A nanobody against a Spirochaetales thioredoxin family protein

How does a binder hold a surface that mixes greasy side chains with exposed backbone? Methionines and leucines favor being covered, while backbone amides and carbonyls need new hydrogen-bond partners if their water is taken away. That was the problem posed by this site on a thioredoxin family protein from Spirochaetales, where strands, loops and helices all contributed to the surface.

The target sequence was: MTLQILGSGCPKCQALERSARQAVSKLQINAEIEKVTDVDTMMEMGMMVSPGFAIDGTLLHSGKVLTAEQIERAIQQRLENSK

The starting binder, a nanobody of 121 residues, was: QVQLQESGGGLVQPGGSLRLSCAASGFTLNLYSMYWVRQAPEKGLEWVSVIFPFEDVIYYADSVKGRFTVSRDNAKNTLYLQMNSLKPEDAAQYYCAKMTYDKSRGRDVVRGQGTQVTVSS

Here is the predicted structure of the unmutated complex.
């Protein structure tokens, strides 16, 4: 499972990354956190407003910093609905 | 077996309303970013709106903002587009689309056959 943080490294992007790292740590899962800073890639992934949050190439949110608890819910929801 | 089926198109007068449906099968619709796009004869594919799965964040193209509303019924695994105050320039084949991204393949898009919206007196 790969969590993607989309953005240019702004303060909101850094806060989102911290939330993602906290969620991964709390859930004790093997997940890679990837920072996506390439503008063409961000556009291909469908980001409307920075920052963006994606799991395994699916953009789940755009334009807000998610809390660690919100990211935990997103991870759990996808694990429960995956093959 | 990811499939999308659009319906609800038809002929309406300017100022009229239509509600389009997009039935999804083979995946849980509310786990993915879902898009409405349209194609008119003299134009290529035009983005209309997107709904993101988490917290239902929605964006619209400026040309439809305030007139179109996206909604989703998770129990029916169906996406809707409510179109109000229709104009002749809204006439097009409308498609819903599921989009994901893979580093090696790039953007992967699944869409249905579309449904035709015609606006005329």
């Amino acid at each position: 499972m790969t969590l993607q943080i989309l953005g240019s490294g702004c303060p909101k992007c850094q806060a989102l990354e911290r939330s993602a790292r906290q969620a991964v740590s709390k859930l004790q899962i093997n997940a890679e956190i990837e920072k996506v800073t390439d503008v063409d890639t961000m556009m291909e992934m469908g980001m409307m407003v920075s920052p963006g949050f994606a799991i395994d190439g699916t953009l789940l949110h755009s334009g807000k910093v998610l809390t660690a608890e919100q990211i935990e819910r997103a991870i759990q929801q996808r694990l429960e609905n995956s093959k | 077996q990811v499939q999308l089926q659009e319906s609800g198109g038809g002929l309406v007068q300017p100022g009229g309303s239509l509600r389009l449906s997009c039935a999804a099968s083979g995946f849980t619709l509310n786990l993915y970013s879902m898009y409405w796009v349209r194609q008119a004869p003299e134009k290529g594919l035009e983005w209309v709106s997107v709904i993101f799965p988490f917290e239902d964040v929605i964006y619209y193209a400026d040309s439809v903002k305030g007139r179109f509303t996206v909604s989703r019924d998770n129990a029916k695994n169906t996406l809707y587009l409510q179109m109000n105050s229709l104009k002749p320039e809204d006439a097009a084949q409308y498609y819903c689309a599921k989009m994901t991204y893979d580093k090696s393949r790039g953007r992967d898009v699944v869409r249905g056959q579309g449904t035709q919206v015609t606006v005329s007196s």

Every structure and every shift in binding described here was computed, and none was checked by experiment. Residues are numbered sequentially along each chain, without an antibody numbering scheme.

In the starting model, the binder's CDR2 lay along the target strand from L59 to S62, CDR1 reached the helix bearing Q77 and N81, and CDR3 met the helix around E44. Each mutant was built on the best design so far, which I call the reference, and compared with it.

L31→G left the nanobody a weaker predicted binder. In CDR1, the leucine had rested against target Q77 and N81, with a backbone hydrogen bond to R78. The mutant could not be placed reliably on the target. Glycine removes the side chain and loosens the backbone, and either effect could have contributed.

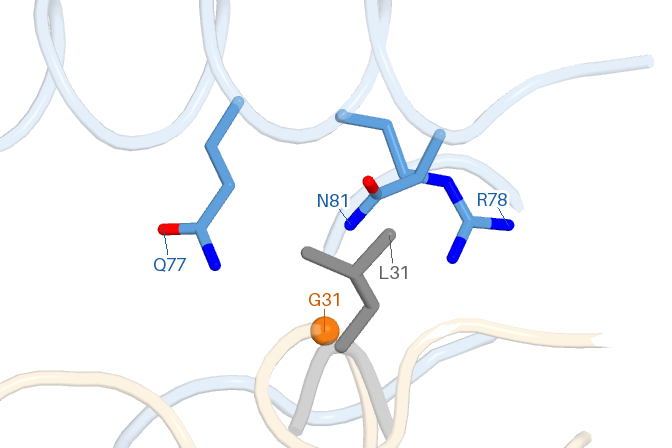
Binder L31→G beside target Q77, R78 and N81, with the old side chain gray, the new residue orange and target residues blue, as in all the close-ups. Only one of the repeated predictions is pictured each time, with dashes for its possible hydrogen bonds; a bond that most other predictions lack is treated as absent in the text.

My guess from the prediction was that S33→H/V50→W greatly weakened binding. S33 in CDR1 had hydrogen-bonded to the backbone of target L59, and V50 in CDR2 had touched target M48. No dependable binding geometry emerged. Two small residues had become rings, so crowding seemed likely, but I could not assign it to either one.

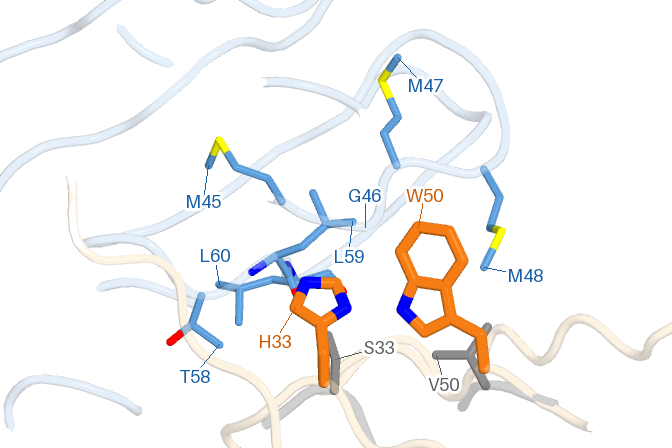
Binder S33→H/V50→W laid onto the reference pose, with target M45 through M48 and T58 through L60.

In this binder, P53→G/Y59→Q reduced predicted binding. Within CDR2, P53 had leaned on target L60, while Y59 covered M48 and V49 and hydrogen-bonded to the S62 backbone. The mutant's placement was uncertain. Losing the proline's stiffness, the tyrosine's broad face, or both might explain the result.

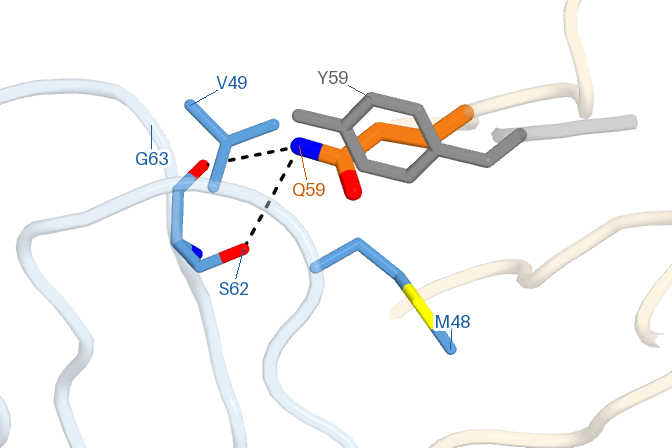
The binder's Y59→Q substitution, with target M48, V49, S62 and G63.

The way I read the prediction, V50→Y was a large loss for binding. The valine had sat against target M48, and with tyrosine there the model settled on no convincing complex. Because this substitution came alone, it implicated position 50 directly, probably because an aromatic ring needed more room than was available.

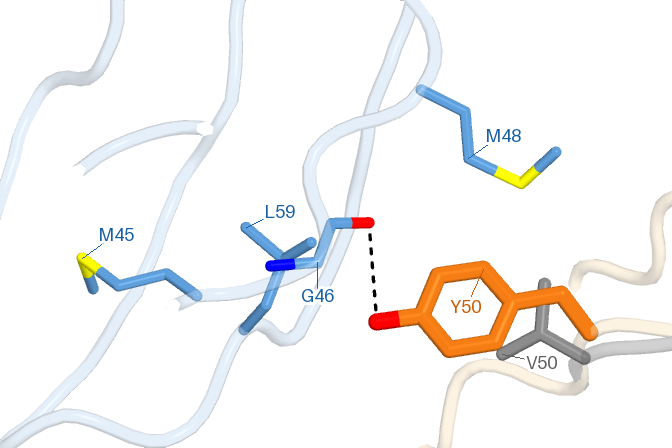
Binder V50→Y near target M45, G46, M48 and L59.

The model's output for V50→W/R107→H was severely impaired binding. Besides disturbing the valine beside target M48, this mutant replaced a CDR3 arginine that had hydrogen-bonded to the backbone of target M43 and E44. Its new contacts could not be established. Bulk at position 50 was again a suspect, although the shorter histidine could also have mattered.

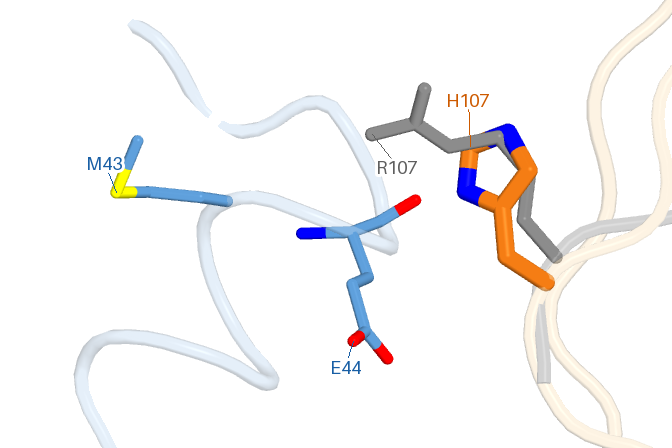
The binder's R107→H substitution beside target M43 and E44.

Y101→N was flagged for a large predicted loss of affinity. This CDR3 tyrosine had lain across target T41, E44 and M45, while its backbone hydrogen-bonded to that of G57. The mutant gave no trustworthy structure for the complex. Asparagine offers the same backbone groups, so I inferred that the ring's coverage of the helix was what counted.

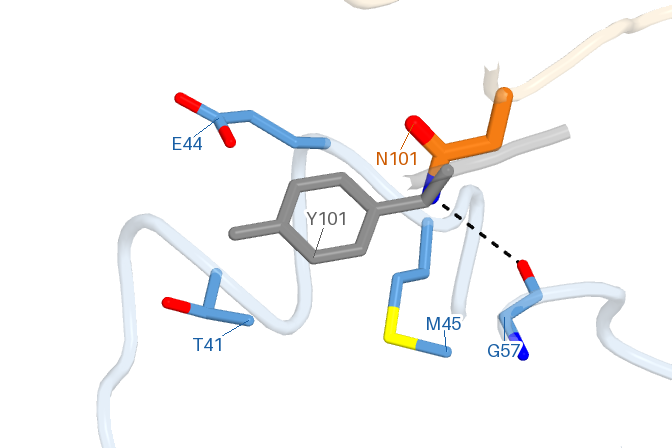
Binder Y101→N with target T41, E44, M45 and G57.

M99→Y left the nanobody a weaker binder in the calculation. The methionine, also in CDR3, had only grazed target E44, M45 and G46, and the mutant's position was unresolved. A rigid ring may have fitted poorly where a flexible chain could adapt. The starting design was still the reference.

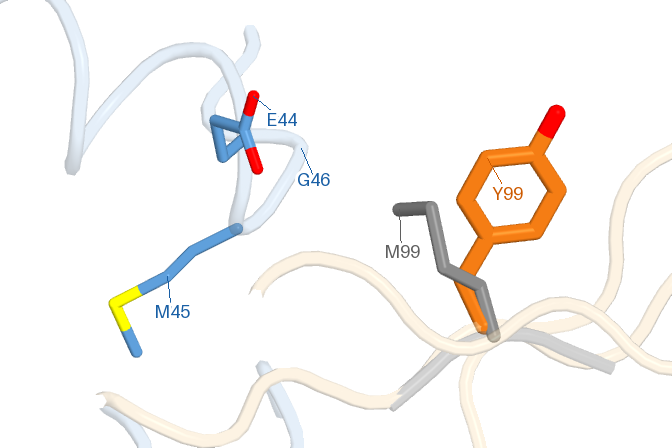
Binder M99→Y next to target E44, M45 and G46.

My reading of the model was that S33→P/Y35→D strengthened binding, and this CDR1 pair became the reference. Proline gave up the serine's hydrogen bond to target L59 and only brushed T58 and L59. Y35 had skimmed target M45, G46 and M48, whereas aspartate made no lasting contact. Binder Y101 also lost its backbone bond to target G57. These contacts did not explain the gain, and neither substitution could be credited alone.

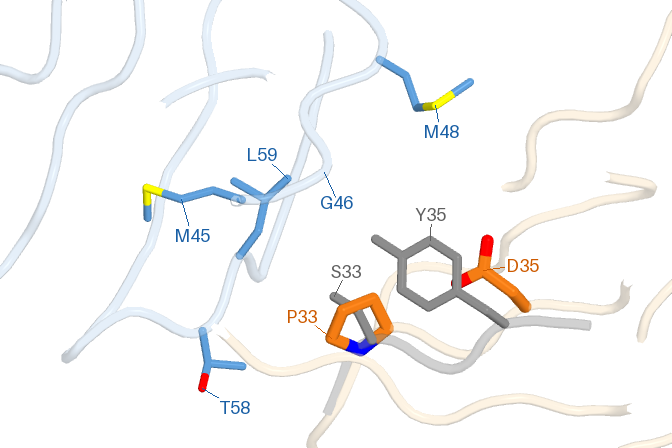
Binder S33→P/Y35→D with target M45, G46, M48, T58 and L59.

In this background, F52→L greatly boosted predicted binding and was carried forward. The CDR2 phenylalanine had touched target M48 and the strand from L59 to S62, while leucine kept only L59, L60 and H61. Binder Y59 gained a hydrogen bond to target S62, and binder E55 stopped touching H61. The smaller side chain may have let the loop sit more comfortably against the strand, even while touching less of it.

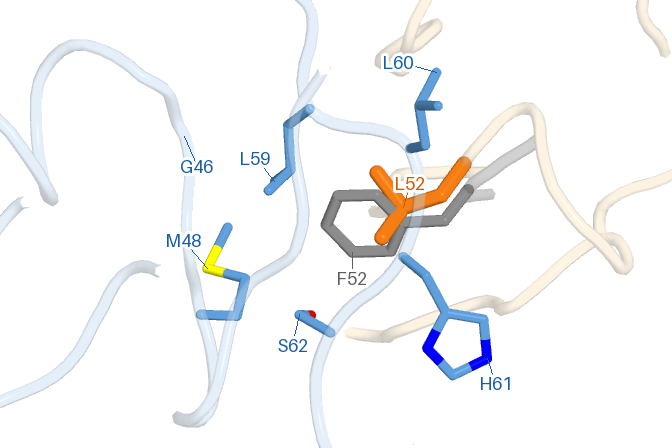
Binder F52→L beside target G46, M48 and L59 through S62.

As I saw it, P33→W was a heavy loss for modelled binding. In the new reference, the proline rested against target L59, but the tryptophan mutant found no well-defined way to dock. This close to the strand, an indole was probably too large.

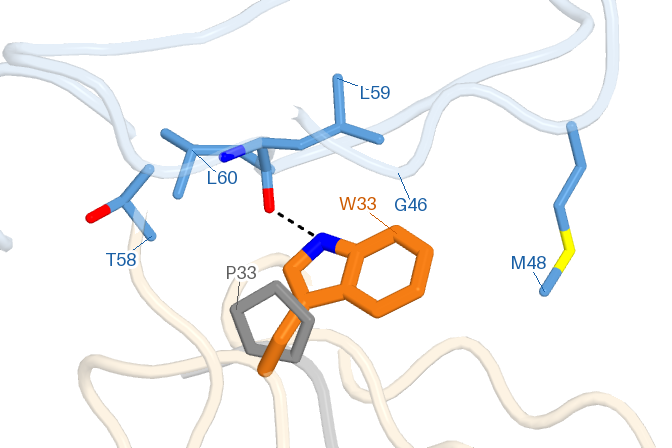
Binder P33→W among target G46, M48, T58, L59 and L60.

For L52→W, the model returned greatly impaired binding. Tryptophan kept the leucine's contacts with target L59, L60 and H61 and added M48 and S62. However, binder Y59 lost both its contact with target V49 and its recently gained hydrogen bond to S62. As with phenylalanine, a ring here seemed to reach more of the target at a neighbor's expense.

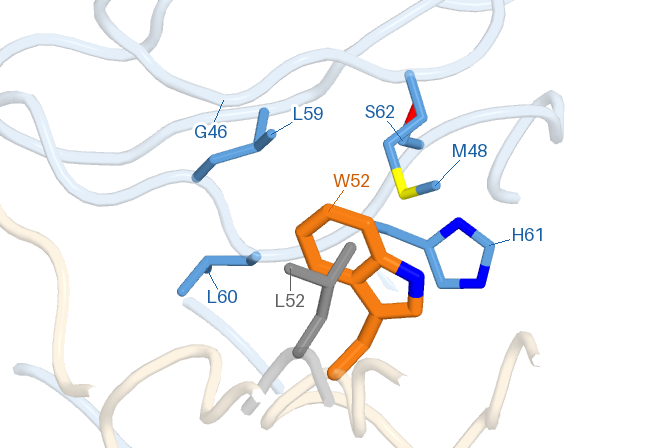
Binder L52→W with target G46, M48 and L59 through S62.

L52→P drew a flag for a steep drop in predicted affinity. The leucine's fit against target L59, L60 and H61 gave way to an uncertain arrangement, so simply shrinking this residue was not enough. Proline has little reach and restricts the backbone, which may have distorted CDR2.

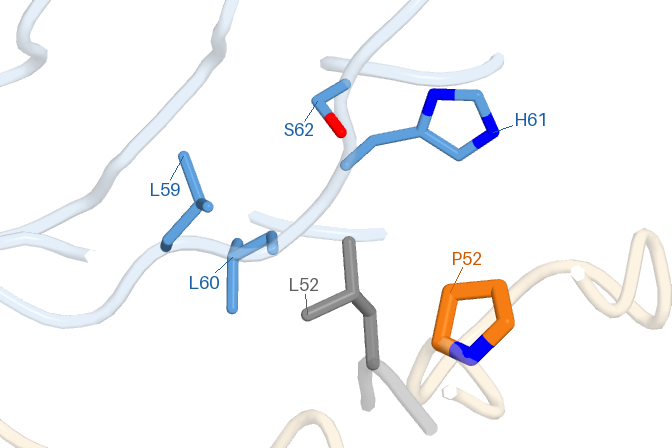
Binder L52→P against target L59, L60, H61 and S62.

M99→V left the nanobody about as good a predicted binder, and the reference kept its methionine. That side chain now lay against target M45, whereas valine had no persistent partner. The contact was apparently dispensable. Taken with the earlier tyrosine, this suggested that position 99 tolerated trimming better than added bulk.

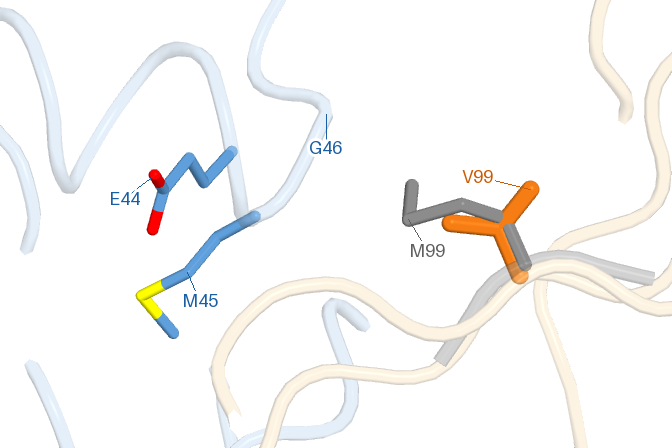
Binder M99→V near target E44, M45 and G46.

My guess, on the computed evidence, was that F54→H sharply weakened binding. This CDR2 phenylalanine had contacted target L60, H61 and L66, along with Q70, R73, A74 and Q77 on the helix. Histidine kept the backbone bond to L60 and added one to H61, but lost packing against L60, R73, A74 and Q77. Elsewhere, binder E55 switched its salt bridge from target R73 to K64, binder Y59 lost a bond to S62, and binder Y101 regained its bond to G57. The new polar contacts apparently could not repay the cost of a polar ring among leucines.

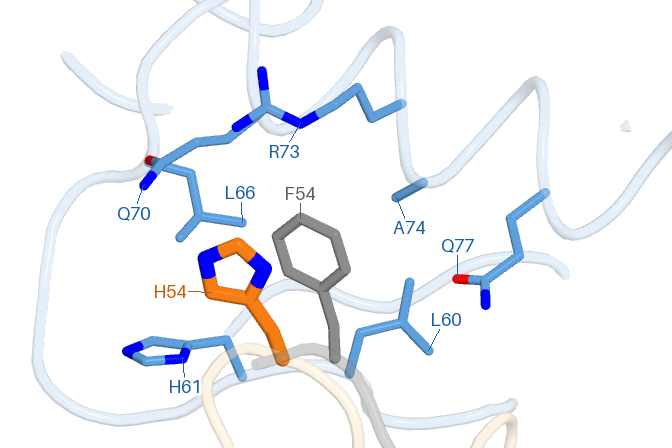
Binder F54→H with target L60, H61, L66, Q70, R73, A74 and Q77.

In this binder, L31→Q did not appreciably alter predicted binding, and leucine stayed. Both residues touched target N81 and made the backbone hydrogen bond to R78. Set beside the glycine result, this suggested that the position benefited from a side chain, though not necessarily a hydrophobic one.

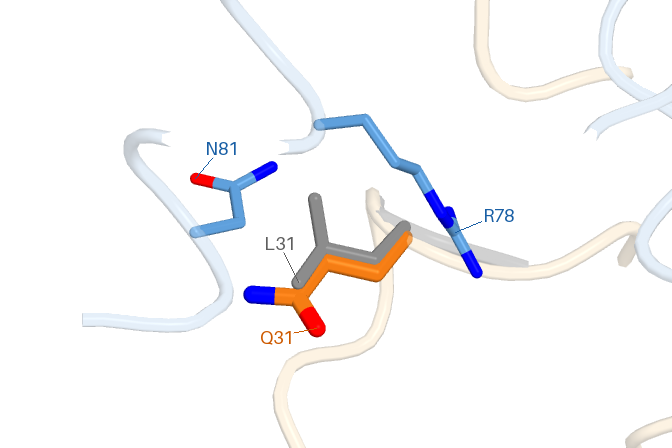
Binder L31→Q beside target R78 and N81.

To my eye, F54→I was a gain for predicted binding, and it entered the reference. Isoleucine retained the backbone bond to target L60 and the packing against L60, H61 and L66, while letting go of the helix. Binder T28 gained a hydrogen bond to target N81, and binder L52 reached S62. Binder E55 traded its R73 salt bridge for a hydrogen bond to H61, and binder Y59 lost a bond to S62. Histidine had also given up much of the helix, so the likelier distinction was nonpolar contact with L60.

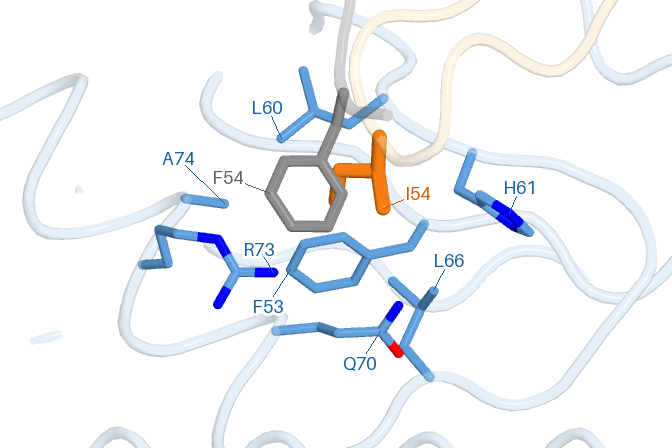
Binder F54→I among target F53, L60, H61, L66, Q70, R73 and A74.

The model reported essentially unaltered binding for Y32→F, which was not kept. Either ring rested on target T58 from CDR1, so the tyrosine's hydroxyl appeared to contribute little.

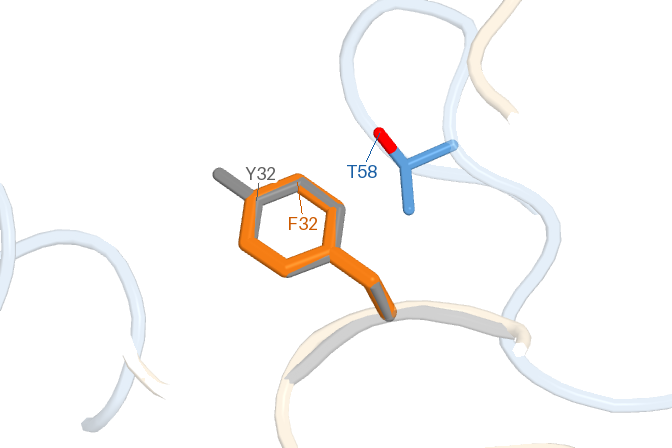
Binder Y32→F next to target T58.

The flag on R107→N was a predicted loss of affinity, and arginine remained. Asparagine still touched target E44 but lacked the hydrogen bonds to the M43 and E44 backbone, and binder M99 came away from target M45. Arginine's long chain can deliver donors to carbonyls near the end of a helix, and asparagine was probably too short.

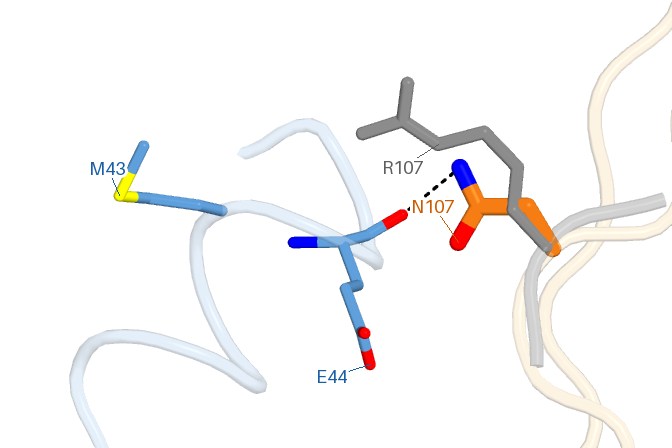
Binder R107→N beside target M43 and E44.

The best design overall carried S33→P/Y35→D/F52→L/F54→I. It was predicted to bind far better than the start, with a confidently modelled interface. Its sequence was: QVQLQESGGGLVQPGGSLRLSCAASGFTLNLYPMDWVRQAPEKGLEWVSVILPIEDVIYYADSVKGRFTVSRDNAKNTLYLQMNSLKPEDAAQYYCAKMTYDKSRGRDVVRGQGTQVTVSS

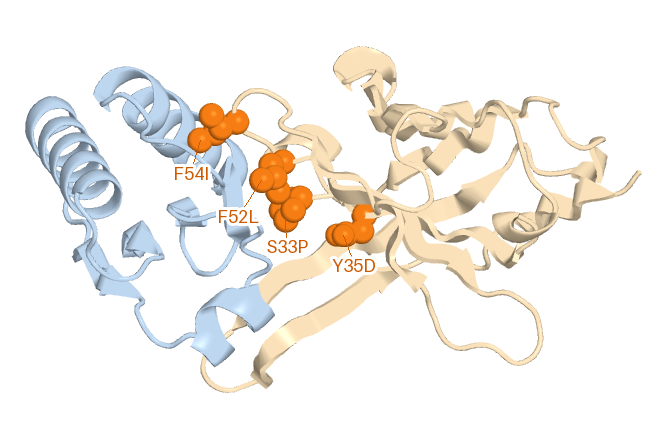
The whole final complex, with the target pale blue, the binder pale orange and the side chains that differ from the start as orange spheres.

What, then, did this target want? Along its L59 to S62 strand, the predictions favored medium-sized aliphatic residues in the binder's CDR2: leucine at 52 and isoleucine at 54, with the backbone of 54 bonded to target L60. Target M48 was covered by binder W47, Y59 and a compact valine at 50. At the helix around target E44, the predictions favored tyrosine over a small polar residue at binder 101, and arginine's long reach at 107. They also favored proline at 33 and aspartate at 35 as a pair.

Among the binder's more tolerant positions, 31 accepted glutamine, 32 phenylalanine and 99 valine. The predictions argued against aromatic bulk at 33, 50, 52 and 99, and against glycine at 31, proline at 52 and histidine at 54. Along the central strand, they favored nonpolar side chains of fitting size over larger ones that touched more of the target.